# Designing a minibinder against an anti-sigma factor antagonist

The target was an anti-sigma factor antagonist from Streptomycetaceae, possibly a single domain of the full protein. Its site combined hydrophobic and polar side chains on helices with neighbouring loops that carried acidic residues.

Target sequence: MTLESGGAAVGRFTVTENGSPGEQGESVLRLTGELDHDSAPTLRTAFARWDDAGATRVLVDCSGLDFCDSTGINLLLDARTRAQARGGIVALVGMTPRVARVFEITGAATLFPRYASLAEARTAAAD

Starting binder, 64 residues in three helices: SPKEEKEIFQQLLETFEKMKENKYIKGEKIDPKLIKKFKNLIKKYRKINPTYASLFQKVLEKIL

Co-folded model of the target and the binder:
């Protein structure tokens, strides 16, 4: 029996959606695989769902993310812009060294709150 | 093509990591062959994605 929100997959890429989109809407989008041109629509659809739900705190768990290119970065920047427009944030959690370097090289790293783990992200929110 | 763009992006990242290893890990001058390769990759990438090519150009300027 599955009681969790839906996941989506494109080839080796999957998005698992968790959390409560309710009143104080925290969403956790767990990414696995490679985020590129082929997989971007899968993640874009997940963001649209949480945008429609009015989530103000979107945690993107990158611990299983093996690759991210310009398409993936632009998708995350677009999601950040939409969240900011509703007073919210998009935070990146658990980036691998390889993916973190992509964000550093492109200058995108400073645009997102970043945490080593979901636990740390949730502790920061309590403060 | 999206496949070509991804390949060039990967080569840019790989080449840059080697340049960082020279400069920041080994404390050496960056191998001129790596610099030339990175510049050529930026030229190719600019025909596909001018915005990100400009970001890689800034990255090159900062590490040199």

All structures and binding effects described here were computed, and none was tested experimentally.

In the starting model, the binder's first helix ran from target His37, past Asp69 and Ser70, to Arg101 and Ile105. Its second helix reached target Ser70, and its third lay against target Ser70, Asn74, Ile105 and Thr106. Each candidate made one substitution in the running best binder.

## 1. V59Q

The predicted affinity conferred by V59Q exceeded that of the starting design. Binder Val59, in helix 3, had rested against target Ile105. Glutamine kept that contact and added a hydrogen bond to the same residue's backbone, suggesting that a longer, polar side chain could use the exposed main chain. V59Q was carried forward.

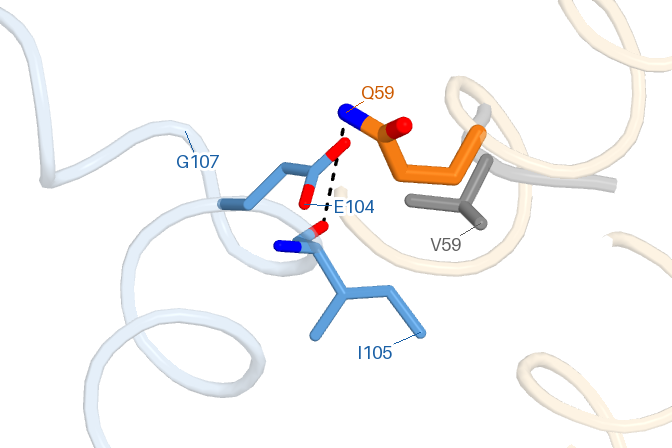
V59Q beside target Glu104, Ile105 and Gly107, with the old side chain in gray, the new one in orange and target residues in blue. Only one of the repeated predictions is pictured each time, with dashes for its possible hydrogen bonds; the text counts only contacts that most of the models share.

## 2. F9Y

Computed for F9Y: much weaker binding to the target. Binder Phe9, in helix 1, had nestled against target Asp69, Ser70 and Val102. The variant could not be placed reliably, so its contacts were unknown, but the added hydroxyl may have been crowded or costly to bury. Phe9 stayed.

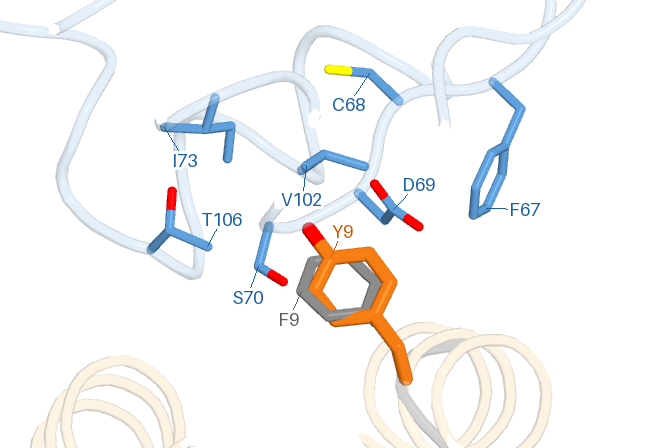
F9Y laid onto the earlier pose, with target residues including Asp69, Ser70, Val102 and Thr106.

## 3. Q59M

In this binder, Q59M was predicted to reduce binding sharply. Methionine has roughly glutamine's reach but lacks the amide that had bonded to the backbone of target Ile105. That loss was a plausible cause, although no dependable binding arrangement emerged to confirm it. Gln59 was retained.

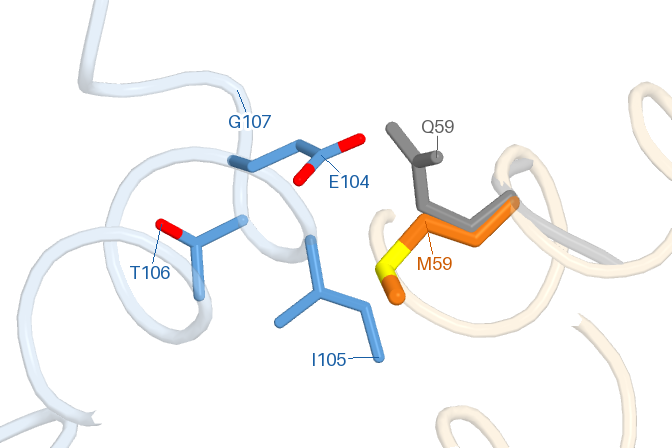
Q59M laid onto the earlier pose, beside target Glu104, Ile105, Thr106 and Gly107.

## 4. F16Y

The modelled affinity with F16Y roughly equalled that of the running best. Either ring at this helix 1 position leaned on target Ile105. Binder Gln59 lost its hydrogen bond to that residue's backbone without an evident penalty, a warning against crediting glutamine's advantage to that bond alone. Phe16 stayed.

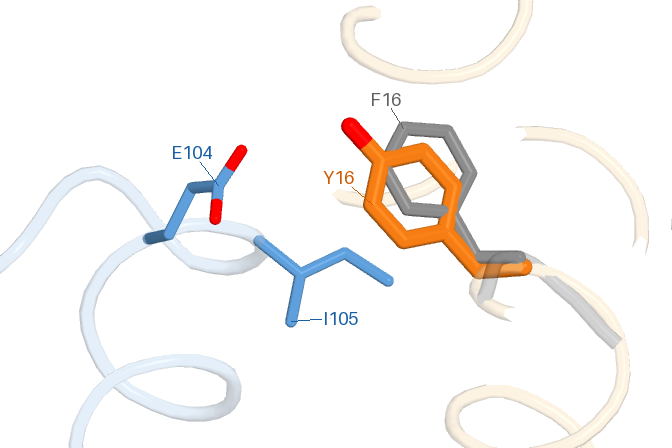
F16Y next to target Glu104 and Ile105.

## 5. K20A

Computed for K20A: essentially unaltered binding. Binder Lys20, in helix 1, had formed a salt bridge with target Glu104, whereas alanine made no lasting contact. Charge pairs exposed to water often contribute little net energy, which may have applied here. The substitution was not kept.

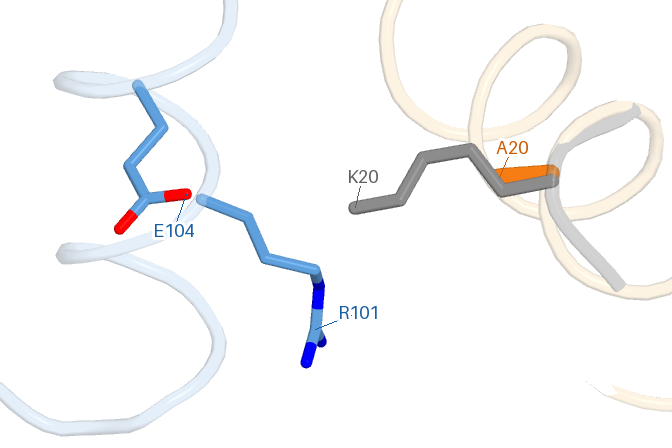
K20A with target Arg101 and Glu104.

## 6. Y52V

Y52V was predicted to boost binding greatly. Binder Tyr52, in helix 3, had touched target Ser70, Ile73, Asn74 and Thr106 and hydrogen-bonded to Asn74. Valine kept only the Ser70 contact in this model, and the binder shifted.

Binder Asn49 now hydrogen-bonded to target Asn74, while binder Leu55 and Phe56 met target Ala108 and Thr106, respectively. In exchange, binder Pro2 left target His37, and binder Lys6 lost its salt bridge to target Glu34 and its packing against Asp36. The bulky tyrosine may have prevented helix 3 from settling into a better position. Y52V was carried forward alongside V59Q.

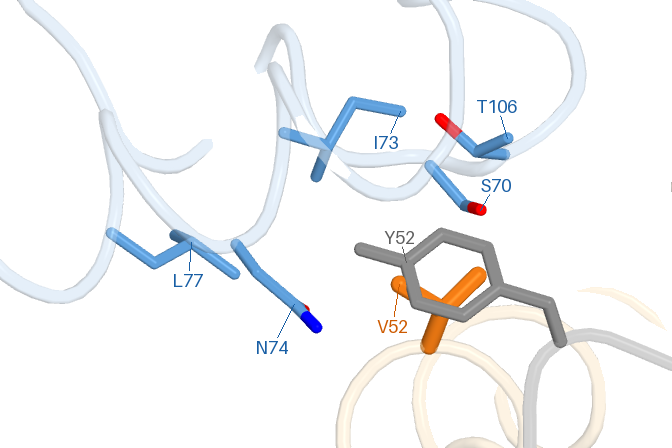
Y52V among target Ser70, Ile73, Asn74, Leu77 and Thr106.

## 7. L55H

The expected affinity with L55H trailed far behind that of the running best. Binder Leu55, in helix 3, had sat against target Ala108. The variant's placement was too uncertain to assign contacts, but a rigid, polar imidazole probably suited this largely nonpolar patch poorly. Leu55 remained.

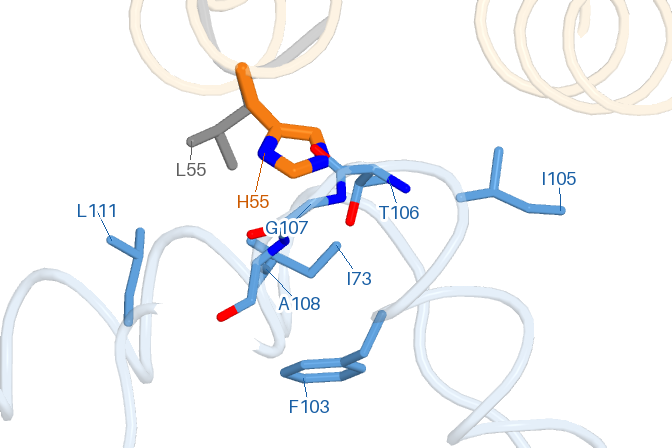
L55H laid onto the earlier pose, with target residues including Ile73, Thr106, Ala108 and Leu111.

## 8. K20Y

Binding computed for K20Y was about the same as for the running best. Binder Lys20 only grazed target Glu104 in this model, and tyrosine found no consistent partner. Together with the alanine result, this suggested that the position contributed little. Lys20 was left in place.

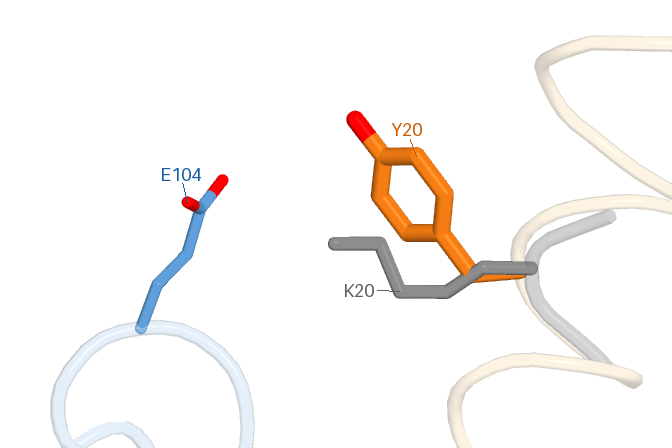
K20Y near target Glu104.

## 9. F16Y with Val52 present

In the binder now carrying Val52, F16Y did not appreciably alter predicted binding. Tyrosine lay against target Ile105 just as phenylalanine had, and its hydroxyl gained no bond to the target despite the binder's shifted position. Phe16 was kept.

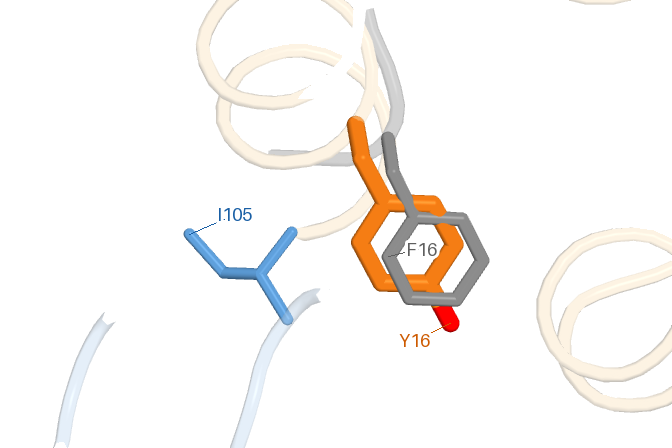
F16Y beside target Ile105.

## 10. Y45F

The predicted affinity conferred by Y45F surpassed that of the running best. Binder Tyr45, in helix 2, had hydrogen-bonded to target Ser70. Phenylalanine packed against that serine instead, and binder Pro2 regained contact with target His37.

A hydroxyl must give up water to enter an interface, and this one's hydrogen bond may not have repaid that cost. Y45F joined Y52V/V59Q in the running best.

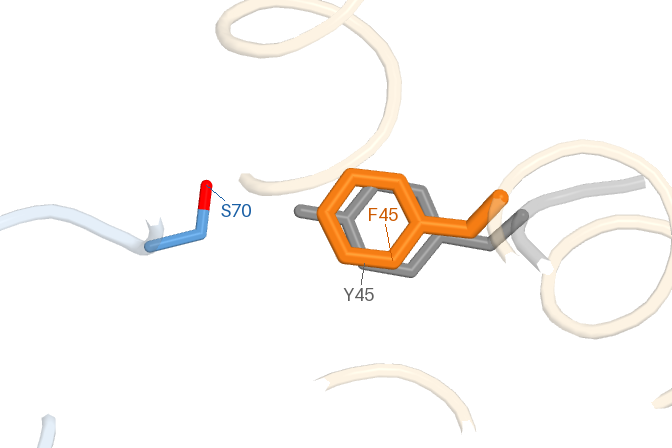
Y45F next to target Ser70.

## 11. F16M

Computed for F16M: little change in binding. Methionine took over the ring's contact with target Ile105, while binder Gln59 lost its packing against that residue and its hydrogen bond to the backbone of target Glu104. A flexible hydrophobic chain apparently served about as well as a ring, but it was not adopted.

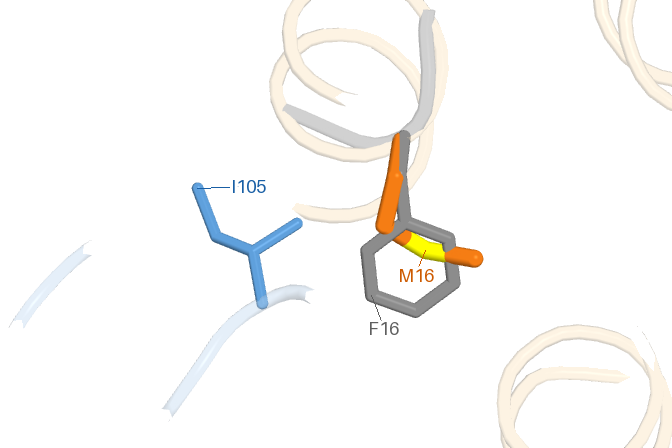
F16M beside target Ile105.

## 12. F16Y with Phe45 and Val52 present

In this background, F16Y was predicted to leave binding much as it was. The contact with target Ile105 again survived, consistent with the ring doing the work and the hydroxyl adding little. The running best kept Phe16.

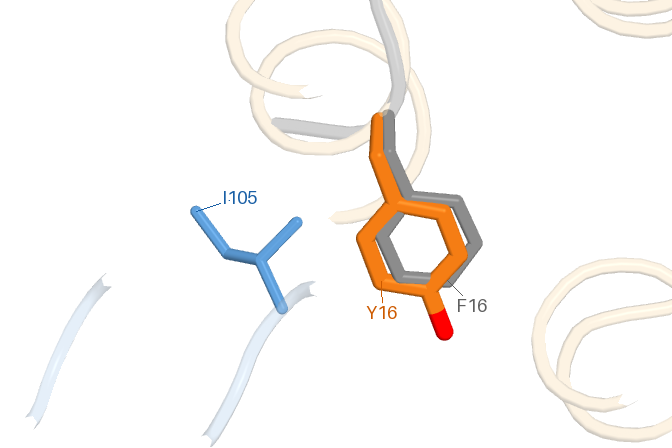
F16Y shown with target Ile105.

## 13. Q59L

The modelled affinity with Q59L fell far below that of the running best. By now, binder Gln59 hydrogen-bonded to the backbone of target Glu104 and Ile105 and fitted against Ile105, Thr106 and Gly107. Leucine touched only target Thr106. Elsewhere, binder Asn49 gained a bond to the backbone of target Ser70, and binder Glu17 lost its packing against target Arg101.

Valine, methionine and leucine had all fared worse than glutamine, which suggested that this end of the target helix favored a hydrogen-bonding partner. Gln59 stayed.

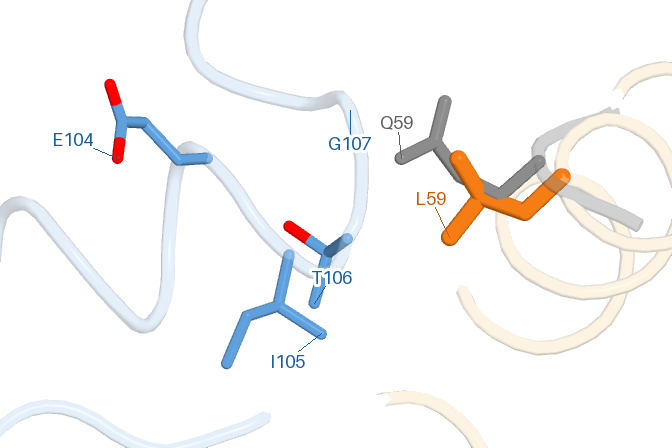
Q59L beside target Glu104, Ile105, Thr106 and Gly107.

## 14. E17A

Computed for E17A: practically unchanged binding. Binder Glu17, in helix 1, had lain against target Arg101 and Ile105 and formed a salt bridge with the arginine. Alanine merely brushed both residues. As at binder position 20, an attractive-looking charge pair seemed dispensable. Glu17 was retained.

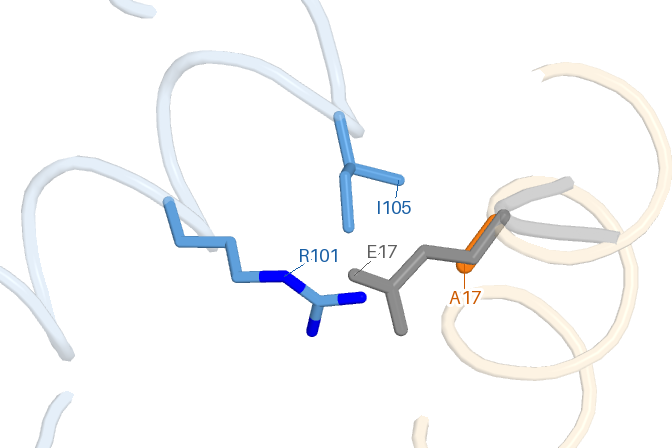
E17A with target Arg101 and Ile105.

## 15. F9H

In this binder, F9H was predicted to reduce binding. Binder Phe9 had contacted target Asp69, Ser70, Val102 and Thr106. Histidine stayed against Asp69 and Ser70 and hydrogen-bonded to Thr106 and the Ser70 backbone, but lost Val102.

Binder Leu13 picked up target Val102, and binder Leu55 reached target Thr106 and Leu111. Meanwhile, binder Glu17 and Gln59 lost packing against target Ile105, as did Glu17 against target Arg101. The new hydrogen bonds probably failed to offset placing a more polar ring here, a reading that also fitted F9Y. Phe9 remained.

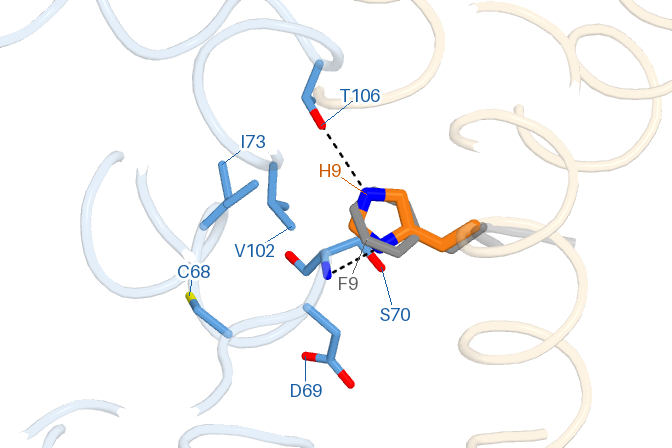
F9H among target Cys68, Asp69, Ser70, Ile73, Val102 and Thr106.

## 16. L55M

The expected affinity with L55M about matched that of the running best. Methionine preserved leucine's contact with target Ala108 and extended to Ile73 and Thr106. Its tolerance fitted a preference for nonpolar side chains, though the contacts did not explain why the wider reach brought no gain. Leu55 stayed.

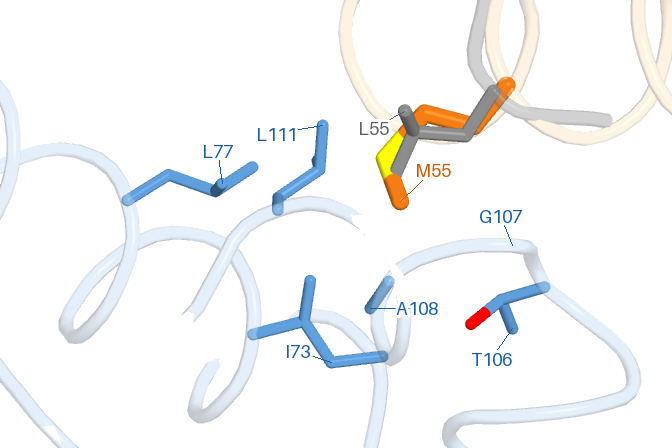
L55M with target residues including Ile73, Thr106, Ala108 and Leu111.

## 17. P2K

Binding computed for P2K was essentially unaltered. At the start of binder helix 1, lysine maintained proline's contact with target His37 and added a salt bridge to target Asp38. Competition from water at the edge of the interface may have cancelled the benefit. Pro2 was kept.

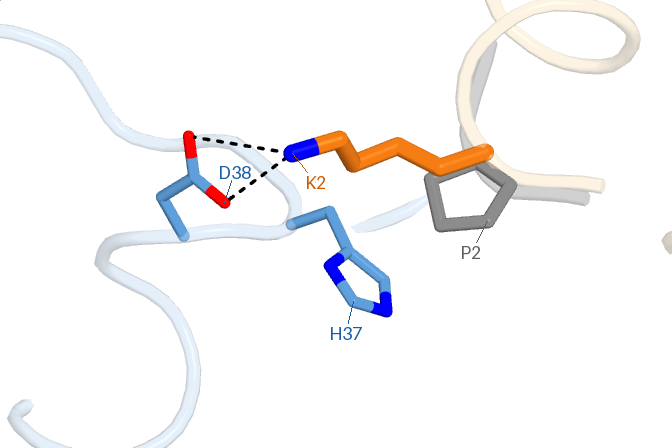
P2K beside target His37 and Asp38.

## The resulting design

The overall best design carried Y45F/Y52V/V59Q. It was predicted to bind far better than the start, and its interface was modelled with confidence.

Final sequence: SPKEEKEIFQQLLETFEKMKENKYIKGEKIDPKLIKKFKNLIKKFRKINPTVASLFQKQLEKIL

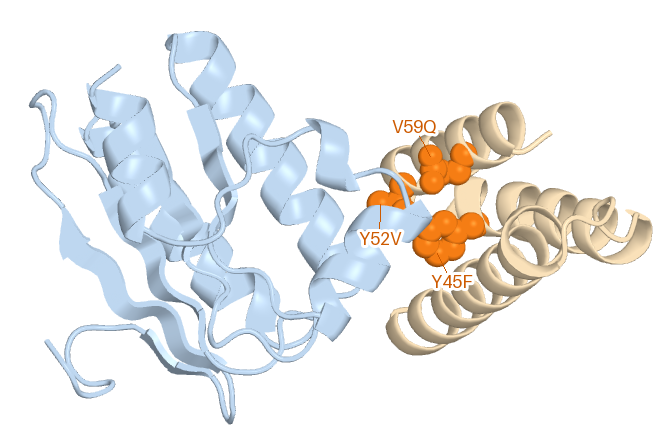
The whole final complex, with the target in pale blue, the binder in pale orange and the Y45F/Y52V/V59Q side chains as orange spheres.

## What this target wanted from a binder

The predictions favored nonpolar side chains of suitable size around target Ser70: phenylalanine at binder positions 9 and 45, and a compact valine at 52. Further along helix 3, they favored leucine or methionine at binder position 55, facing target Ala108, and glutamine at 59, within reach of the backbone of target Glu104 and Ile105. Binder position 16 covered target Ile105 about equally well with phenylalanine, tyrosine or methionine. Binder Glu5, Lys6, Leu13 and Phe56 also lined the interface, but were never varied.

The choices to avoid, according to the models, were more polar rings at binder positions 9 and 45, bulky tyrosine at 52, histidine at 55 and hydrophobic replacements for Gln59. Adding or removing salt bridges at binder positions 2, 17 and 20 made little difference to predicted binding, which depended more on a well-fitted nonpolar centre and an amide facing the target's exposed backbone.